# Designing a minibinder against phosphopantetheine adenylyltransferase

An exposed β-strand offers a binder backbone hydrogen bonds, but the side chains around it must be accommodated too. At this site on phosphopantetheine adenylyltransferase from Cytophagia, those side chains are a mixture of hydrophobic and charged groups. The problem is to cover the hydrophobic surface without stripping water from charges that then find no partner.

Target sequence: MKHRTAFFPGSFDPFTKGHEDIVLRALALFDEIVIGIGHNSSKSRYFSLEKMKEAIEKTFEGKPIRVVTYQNLTATVAKEVGARFIIRGLRNTTDFEYENSISQVNRHINEELETVFLITSPHLAPISSTIIRDLHRYGSSINQYLPYNLEEEQSN

Starting binder, 90 residues: MSKKEILITLDIKIKEGSEENRKETLEKAEKIAKEFGLKFKEKKGKNTYIYENKKGQQVIVHLRESKYYREERVEEMLELLKEYLKANIK

Backbone model:
């Protein structure tokens, strides 16, 4: 009856199976999910922004999911894309980390947004973008941690 | 034995300075939680309420006083809670 659009923000460098899990769970609640790839022009990304956007789009082809890139405040972008909800994914919860995460969200969310936290499935919780970047930097394969394939070809 | 599992956390804006609104919101959330076998377990700090079932699965309701409170937004968040529990509790 009521249309619900949610915004899922992150750096997604890279987008992982853990992030995919959060999005798939959220589809039970929302009619549309907008995945926002946050980018700061003063900081370099490890994986191409354009390639990441395309990879995420392919991952969710046929689902009510859009992918945008942005450099503005998360709350501003969420409003621009028509979202009334922000999805926050958490991989691990101690009482302290949990309350800290809520406090950080409270500092940045405007009056038009409601926040929902979803916890990554335990078997996917170890997958982190930082670890994946380190593995790739040292020549290890990373495709097993991604819902798509970024390593179709290597160049020297 | 049982392992703690947080199913979902909702951050709900409530009316500033209204203990009546806080109580009503909590009563509605608790009613929904009870439909799925979750009972009030504890309050953490001023604003965090934890409901838990016998399996150790939890719902967390975080209330935030805000000048941007709107009753329809609270009702929508409670509806989300019910829909999520229906999908994730057997």
């Amino acid at each position: 009856m009521k249309h619900r659009t949610a915004f899922f923000p992150g750096s997604f460098d890279p987008f992982t199976k853990g992030h995919e899990d959060i999005v798939l769970r959220a589809l039970a609640l929302f009619d549309e999910i907008v995945i926002g790839i946050g980018h700061n022009s003063s900081k370099s990304r490890y994986f191409s922004l354009e390639k990441m956007k395309e990879a995420i789009e392919k991952t969710f082809e046929g689902k009510p999911i859009r992918v945008v890139t942005y450099q503005n405040l998360t709350a501003t972008v969420a409003k621009e894309v028509g979202a009334r909800f922000i999805i926050r994914g958490l991989r691990n919860t101690t009482d302290f980390e949990y309350e800290n995460s809520i406090s950080q969200v409270n500092r940045h969310i405007n009056e038009e947004l409601e926040t929902v936290f979803l916890i990554t499935s335990p078997h996917l919780a170890p997958i982190s973008s930082t670890i994946i970047r380190d593995l790739h930097r040292y020549g290890s394969s990373i495709n097993q941690y991604l819902p798509y394939n970024l390593e179709e070809e290597q160049s020297n | 034995m049982s392992k703690k599992e947080i199913l979902i956390t909702l951050d709900i804006k409530i009316k500033e300075g209204s203990e009546e609104n806080r109580k009503e919101t909590l009563e509605k959330a608790e009613k929904i939680a009870k439909e799925f076998g979750l009972k009030f377990k504890e309050k953490k700090g001023k604003n965090t309420y934890i409901y838990e079932n016998k399996k150790g699965q939890q719902v967390i309701v975080h209330l935030r006083e805000s000048k941007y409170y709107r009753e329809e937004r609270v009702e929508e968040m409670l509806e989300l809670l019910k829909e999520y529990l229906k999908a994730n509790i057997k």

The binder's first strand pairs with the target through backbone hydrogen bonds, binder T9 to target F117 and binder D11 to target T115. Its second helix lies across target L29 and F85, while its other strands approach the target helix carrying Y98 and I102.

All structures and binding effects here are computed, not measured. Each step makes substitutions in the parent, the best design so far, and is compared with it. Residues belong to the binder unless marked as the target's.

## Step 1: Y68->F

With Y68->F, predicted binding is essentially unchanged. This loop tyrosine rests against target E111, and phenylalanine keeps that contact while also reaching target E112. The hydroxyl seems to contribute little, and the parent is kept.

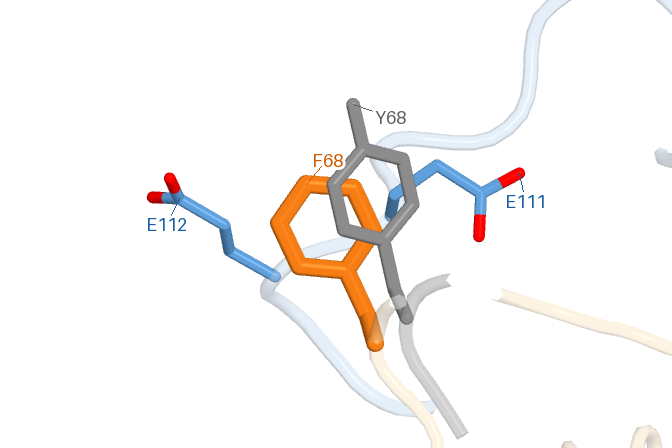
Y68->F beside target E111 and E112, with the old side chain in gray, the new one in orange and target residues in blue. Dashes in these pictures mark polar contacts in a single prediction; the text goes by what most predictions agree on, which may be fewer bonds.

## Step 2: R64->H + M77->N

Predicted affinity decreases sharply for R64->H + M77->N. In the parent, R64 on strand 4 only grazes target N106, whereas M77 on helix 2 packs against target F85 and E114. The variant has no reliable modelled pose. Short, polar asparagine is a plausible poor match for an aromatic ring, but the two substitutions cannot be separated.

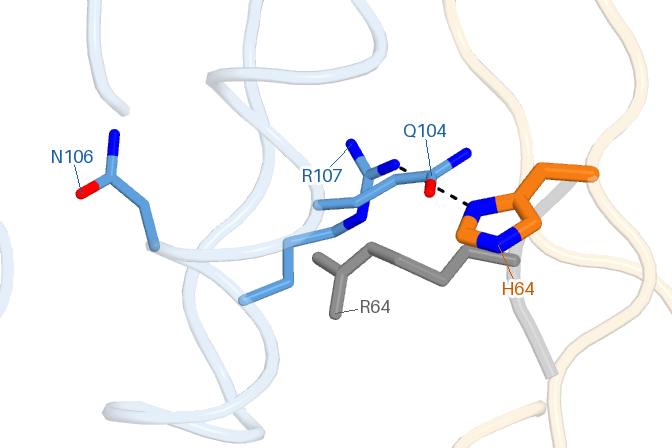
R64->H near target Q104, N106 and R107.

## Step 3: K13->R + R73->Y

The pair K13->R + R73->Y greatly reduces predicted binding. K13, on strand 1, forms a salt bridge with target E114 and a hydrogen bond to the backbone of target L113. R73, on helix 2, pairs with target E112. Arginine keeps lysine's charge but changes its geometry, and tyrosine removes a charge beside an acidic patch. Either might matter, and the variant cannot be placed confidently on the target.

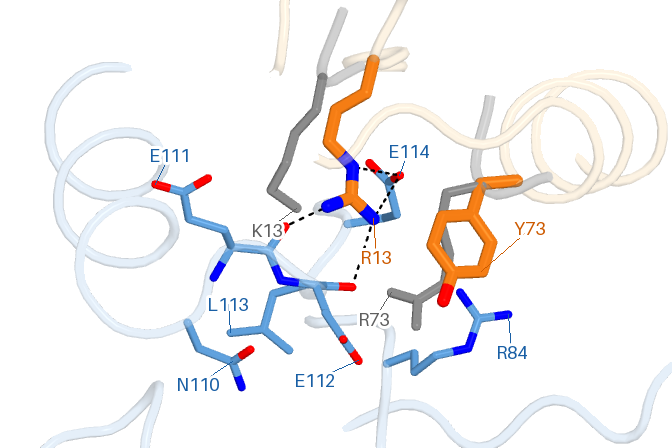
K13->R + R73->Y with target R84 and the stretch from N110 to E114.

## Step 4: M77->R

M77->R on its own brings a large decrease in predicted affinity. Methionine's packing against target F85 and E114 gives way to an uncertain binding mode. Although arginine could in principle pair with the glutamate, the cost of partly burying its charge beside the phenylalanine probably outweighs that.

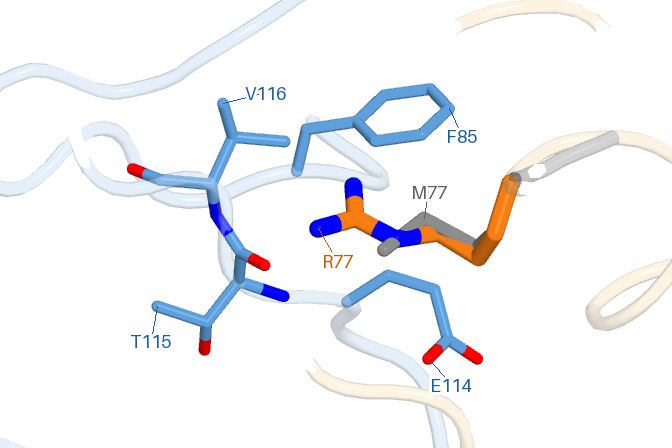
M77->R laid onto the parent's pose, beside target F85, E114 and V116.

## Step 5: T9->V

Predicted affinity increases substantially with T9->V. Threonine, on strand 1, hydrogen bonds to target Y98 and packs against both it and target F117. Valine gives up the Y98 contacts but keeps the packing and backbone hydrogen bond with F117. Elsewhere, K13 gains a hydrogen bond to the backbone of target N110, R64 meets target V105, and M77 reaches target V116.

The two side chains have nearly the same shape, with a methyl replacing a hydroxyl. The likely explanation is that a nonpolar group suits these surroundings and lets the paired strands settle together. This variant becomes the parent.

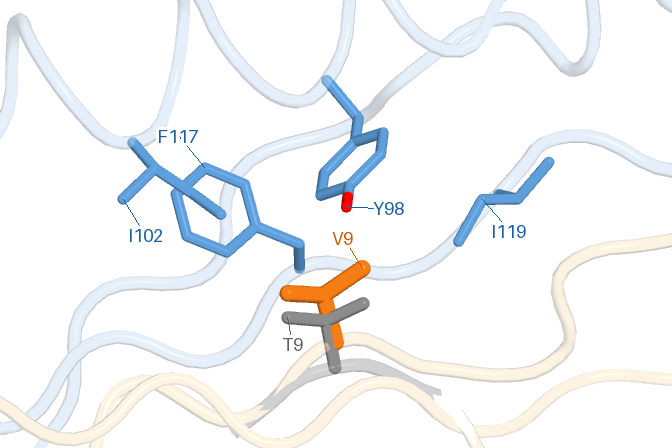
T9->V among target Y98, I102, F117 and I119.

## Step 6: I8->V

Predicted binding is reduced by I8->V. Isoleucine on strand 1 packs against target V116 and L118, which valine, one carbon shorter, only brushes. A new hydrogen bond from N88 to target R25 does not make up the difference. The position appears to need isoleucine's reach, so I8 stays.

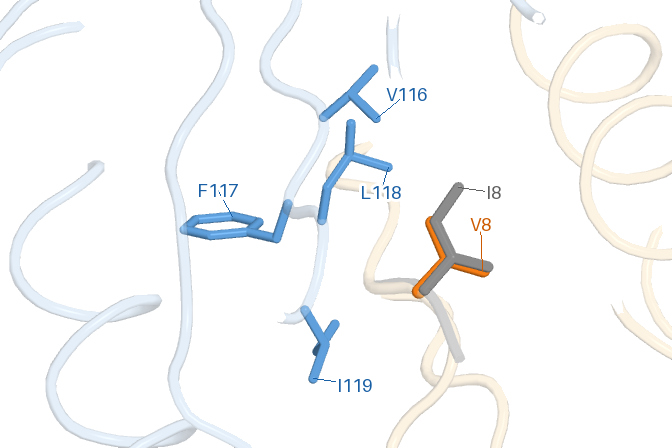
I8->V facing target V116, F117, L118 and I119.

## Step 7: I50->L + R73->Y

For I50->L + R73->Y, predicted affinity decreases. I50, on strand 3, has only a faint contact with target Y98, and leucine has no persistent one. R73 packs against target E114, though close to the like charge of target R84; tyrosine hardly reaches either. H62 and R64 also lose their packing on target I102 and V105. Any relief of repulsion seems outweighed by a looser interface, for which either substitution could be responsible.

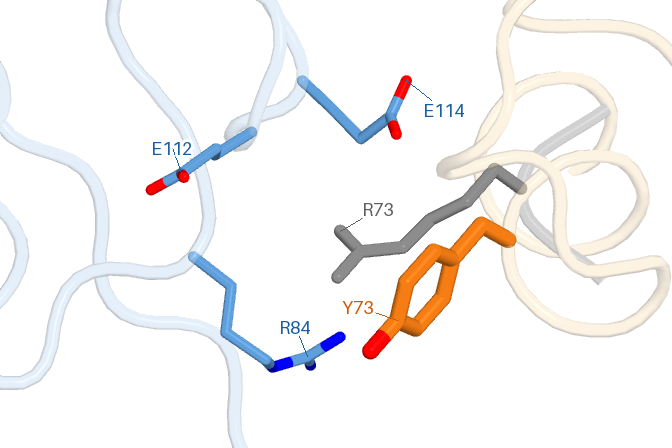
R73->Y near target R84, E112 and E114.

## Step 8: D11->E + K13->E

D11->E + K13->E causes a steep drop in predicted affinity. D11 bonds to target T115 through its backbone, which glutamate could in principle also do. Reversing the charge at 13, however, replaces the salt bridge partner of target E114 with another acid. No dependable pose emerges. Repulsion is a reasonable inference, though neither substitution is tested alone.

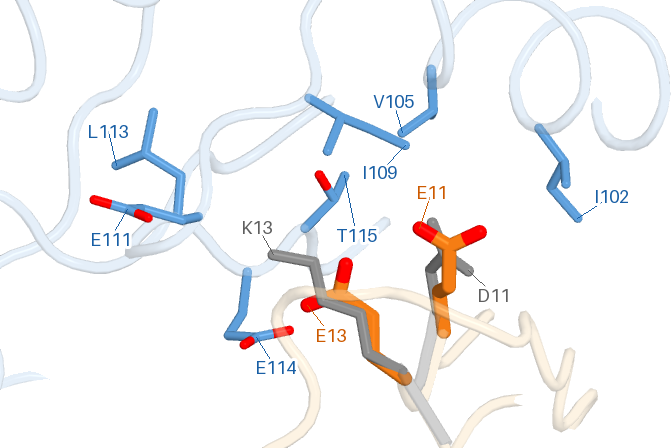
D11->E + K13->E laid onto the parent's pose, near target E111, L113, E114 and T115.

## Step 9: L80->W + Y84->L

With L80->W + Y84->L, predicted binding is much reduced. Both positions lie on helix 2. L80 fits against target R4, L29, F30 and F85, while Y84 covers target L29 and L118 and hydrogen bonds to target R25. The variant's placement is uncertain. Tryptophan may be too bulky for leucine's niche, but the loss of the tyrosine contacts could also contribute.

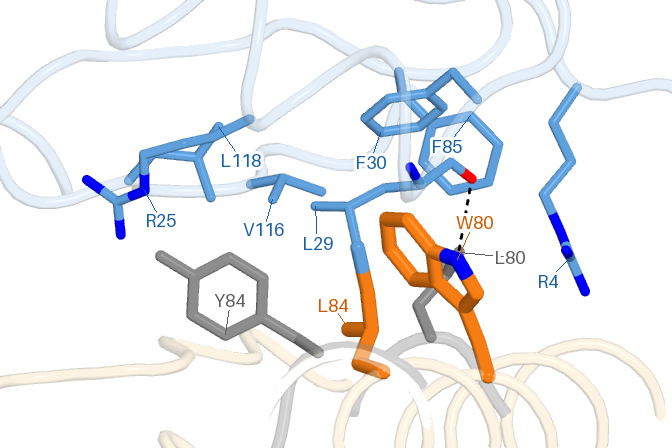
L80->W + Y84->L with target R4, R25, L29, F30, F85 and L118.

## Step 10: E79->M

E79->M makes no appreciable difference to predicted binding. In this parent, the helix 2 glutamate merely skims target R4, and methionine does the same. A charge so weakly engaged apparently costs little to remove. The parent keeps E79.

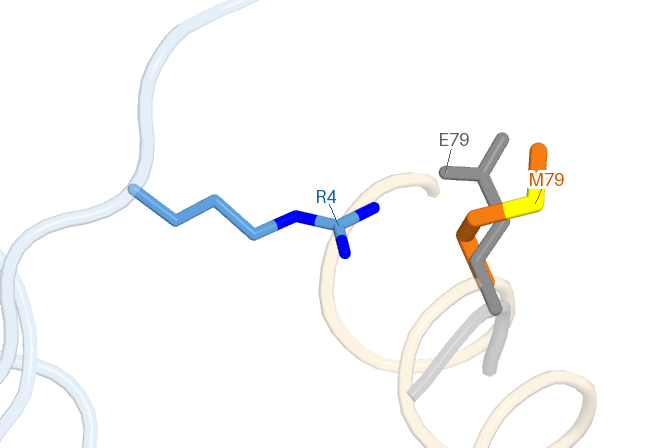
E79->M beside target R4.

## Step 11: E83->L + Y84->V

Predicted binding is improved by E83->L + Y84->V. On helix 2, E83 trades a salt bridge with target R4 for leucine packing against target L29. Valine at 84 keeps contact with L29 but gives up tyrosine's hydrogen bond to target R25 and its packing on target L118. E76 and L80 also lose contact with target R4.

Exposed polar interactions compete with water and often yield little, so an aliphatic cluster around target L29 may be worth more. The credit belongs to the pair, and both substitutions enter the parent.

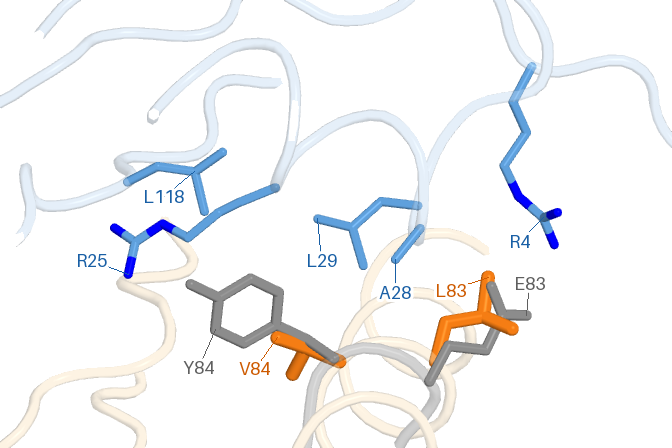
E83->L + Y84->V around target R4, R25, A28, L29 and L118.

## Step 12: K43->I + Y68->F

Predicted affinity stays about level with K43->I + Y68->F. Position 43, on strand 2, has no lasting target contact as either residue. Y68 touches target I109 and E111, and phenylalanine retains only E111. Meanwhile R64 packs against target N106, and R73 moves away from target R84. As in step 1, the hydroxyl looks dispensable. Neither substitution is carried forward.

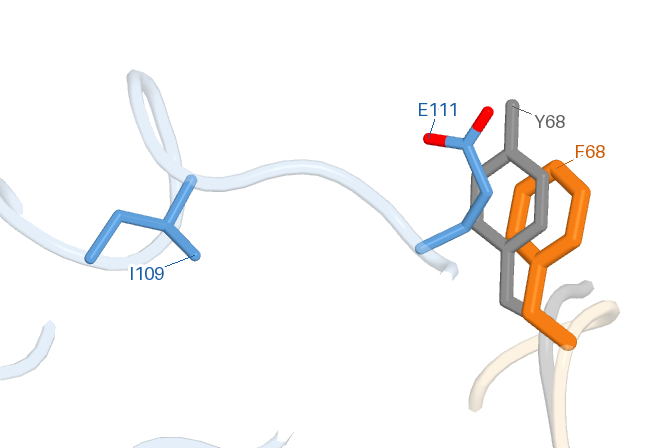
Y68->F beside target I109 and E111.

## Step 13: L7->I + I60->K

A large decrease in predicted affinity follows L7->I + I60->K. Loop position 7 is at the margin of the interface with either side chain. On strand 4, I60 packs against target Y98, and lysine fails to hold that contact. The salt bridge from K4 to target D95 also goes, while R70 gains one with target E111 and L80 regains target R4. Losing the hydrophobic cover on Y98 is the likelier cause, although it is not isolated.

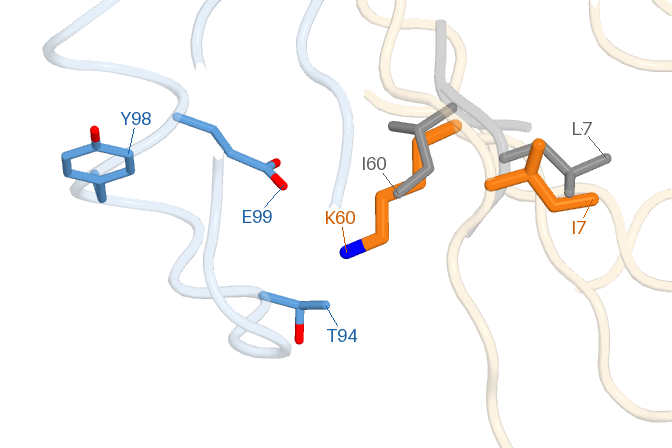
L7->I + I60->K with target T94, Y98 and E99.

## Step 14: V9->T

V9->T strongly reduces predicted binding. Valine in this parent packs against target I102 and F117, and with threonine the complex is no longer modelled with confidence. This reverses step 5 in a different background and supports the same inference: a hydroxyl is poorly suited to this hydrophobic spot.

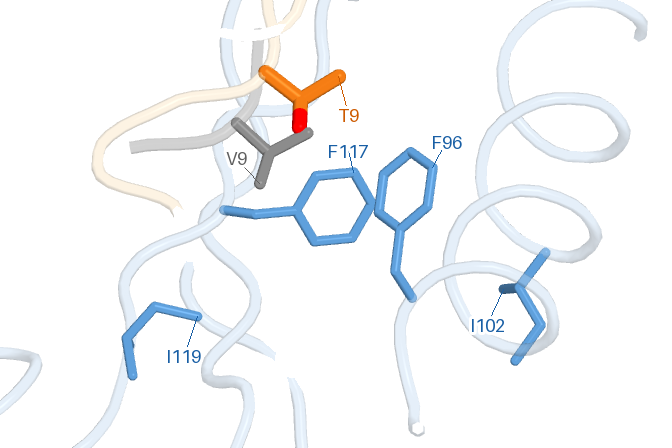
V9->T among target F96, I102, F117 and I119.

## Step 15: L10->R + Y68->R

Predicted affinity falls far below the parent's with L10->R + Y68->R. L10, on strand 1, lightly touches target T115 and V116, and Y68 lies against target I109 and E111. The variant has no well-defined pose. Arginine at 10 might disturb the paired strand or the binder's own packing, and arginine at 68 removes an aromatic ring. The contacts do not settle which matters.

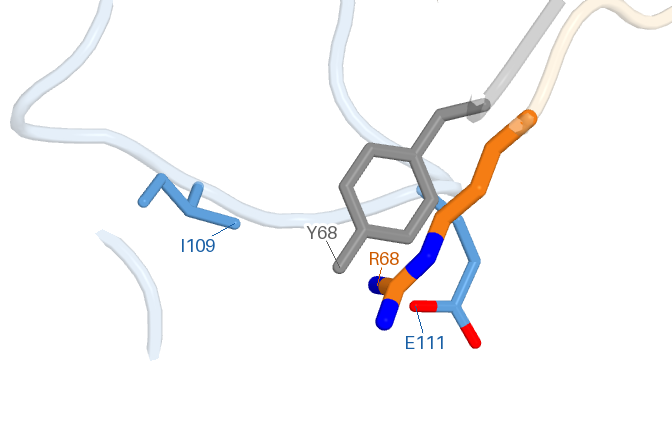
Y68->R laid onto the parent's pose, beside target I109 and E111.

## Step 16: Q57->R

Q57->R leaves predicted binding effectively the same. Neither side chain at this strand 4 position makes sustained contact with the target. The salt bridge between K4 and target D95 disappears without evident cost, suggesting that it contributes little. The parent is retained.

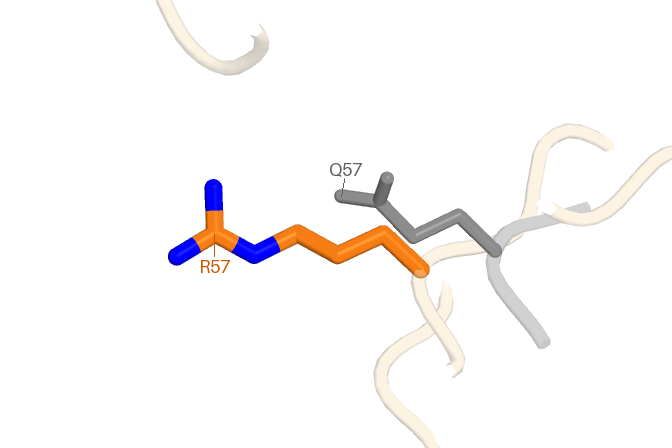
Q57->R, with no target residue close enough to be drawn.

## Step 17: M77->V

With M77->V, predicted affinity decreases. Methionine spans target F85, E114 and V116, but valine reaches only E114, and the backbone hydrogen bond from D11 to target T115 is lost. Together with the asparagine and arginine variants, this suggests that position 77 needs both length and nonpolar character. M77 stays.

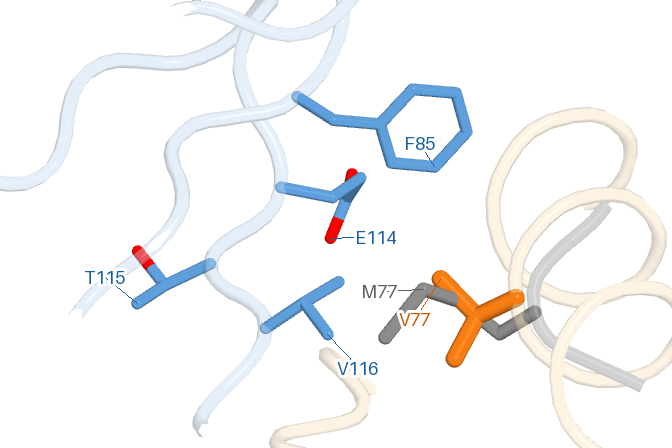
M77->V with target F85, E114, T115 and V116.

## The resulting design

The best design is the parent from step 11, carrying T9->V + E83->L + Y84->V. Its predicted binding is greatly improved over the start, and its interface is modelled with confidence.

Final sequence: MSKKEILIVLDIKIKEGSEENRKETLEKAEKIAKEFGLKFKEKKGKNTYIYENKKGQQVIVHLRESKYYREERVEEMLELLKLVLKANIK

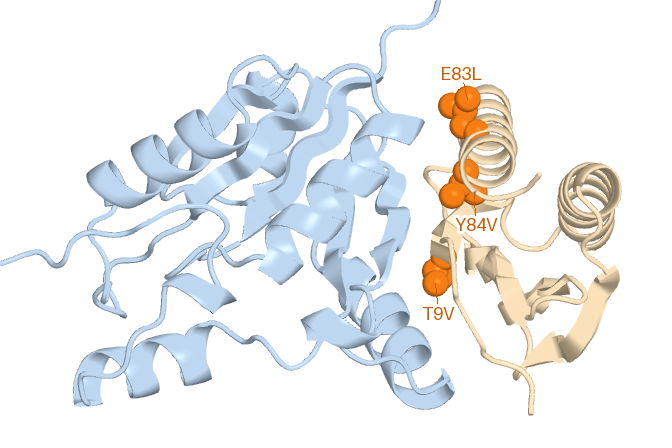
The whole final complex, with the target in pale blue, the binder in pale orange and the side chains that differ from the start as orange spheres.

## What this target wants from a binder

The predictions favor a strand paired with target T115 and F117 and flanked by well-fitted hydrophobic side chains. Valine is preferred to threonine at 9, against target I102 and F117, and isoleucine to valine at 8, against target V116 and L118. Position 77 does best with long, nonpolar methionine reaching target F85. These preferences have the firmest support, since each comes from single substitutions.

Paired substitutions point, less certainly, to leucine at 80 and 83 with valine at 84 around target L29, and to isoleucine at 60 against target Y98. They also favor keeping K13 and R73 beside target E114. Position 68 accepts either tyrosine or phenylalanine, and the changes tried at 43, 57 and 79 have little predicted effect.

The predictions argue against polar or charged groups in the hydrophobic contacts, shorter side chains at 8 and 77, and probably an acid at 13 or a bulky ring at 80. At this site, they tend to reward close nonpolar packing over exposed salt bridges at the rim.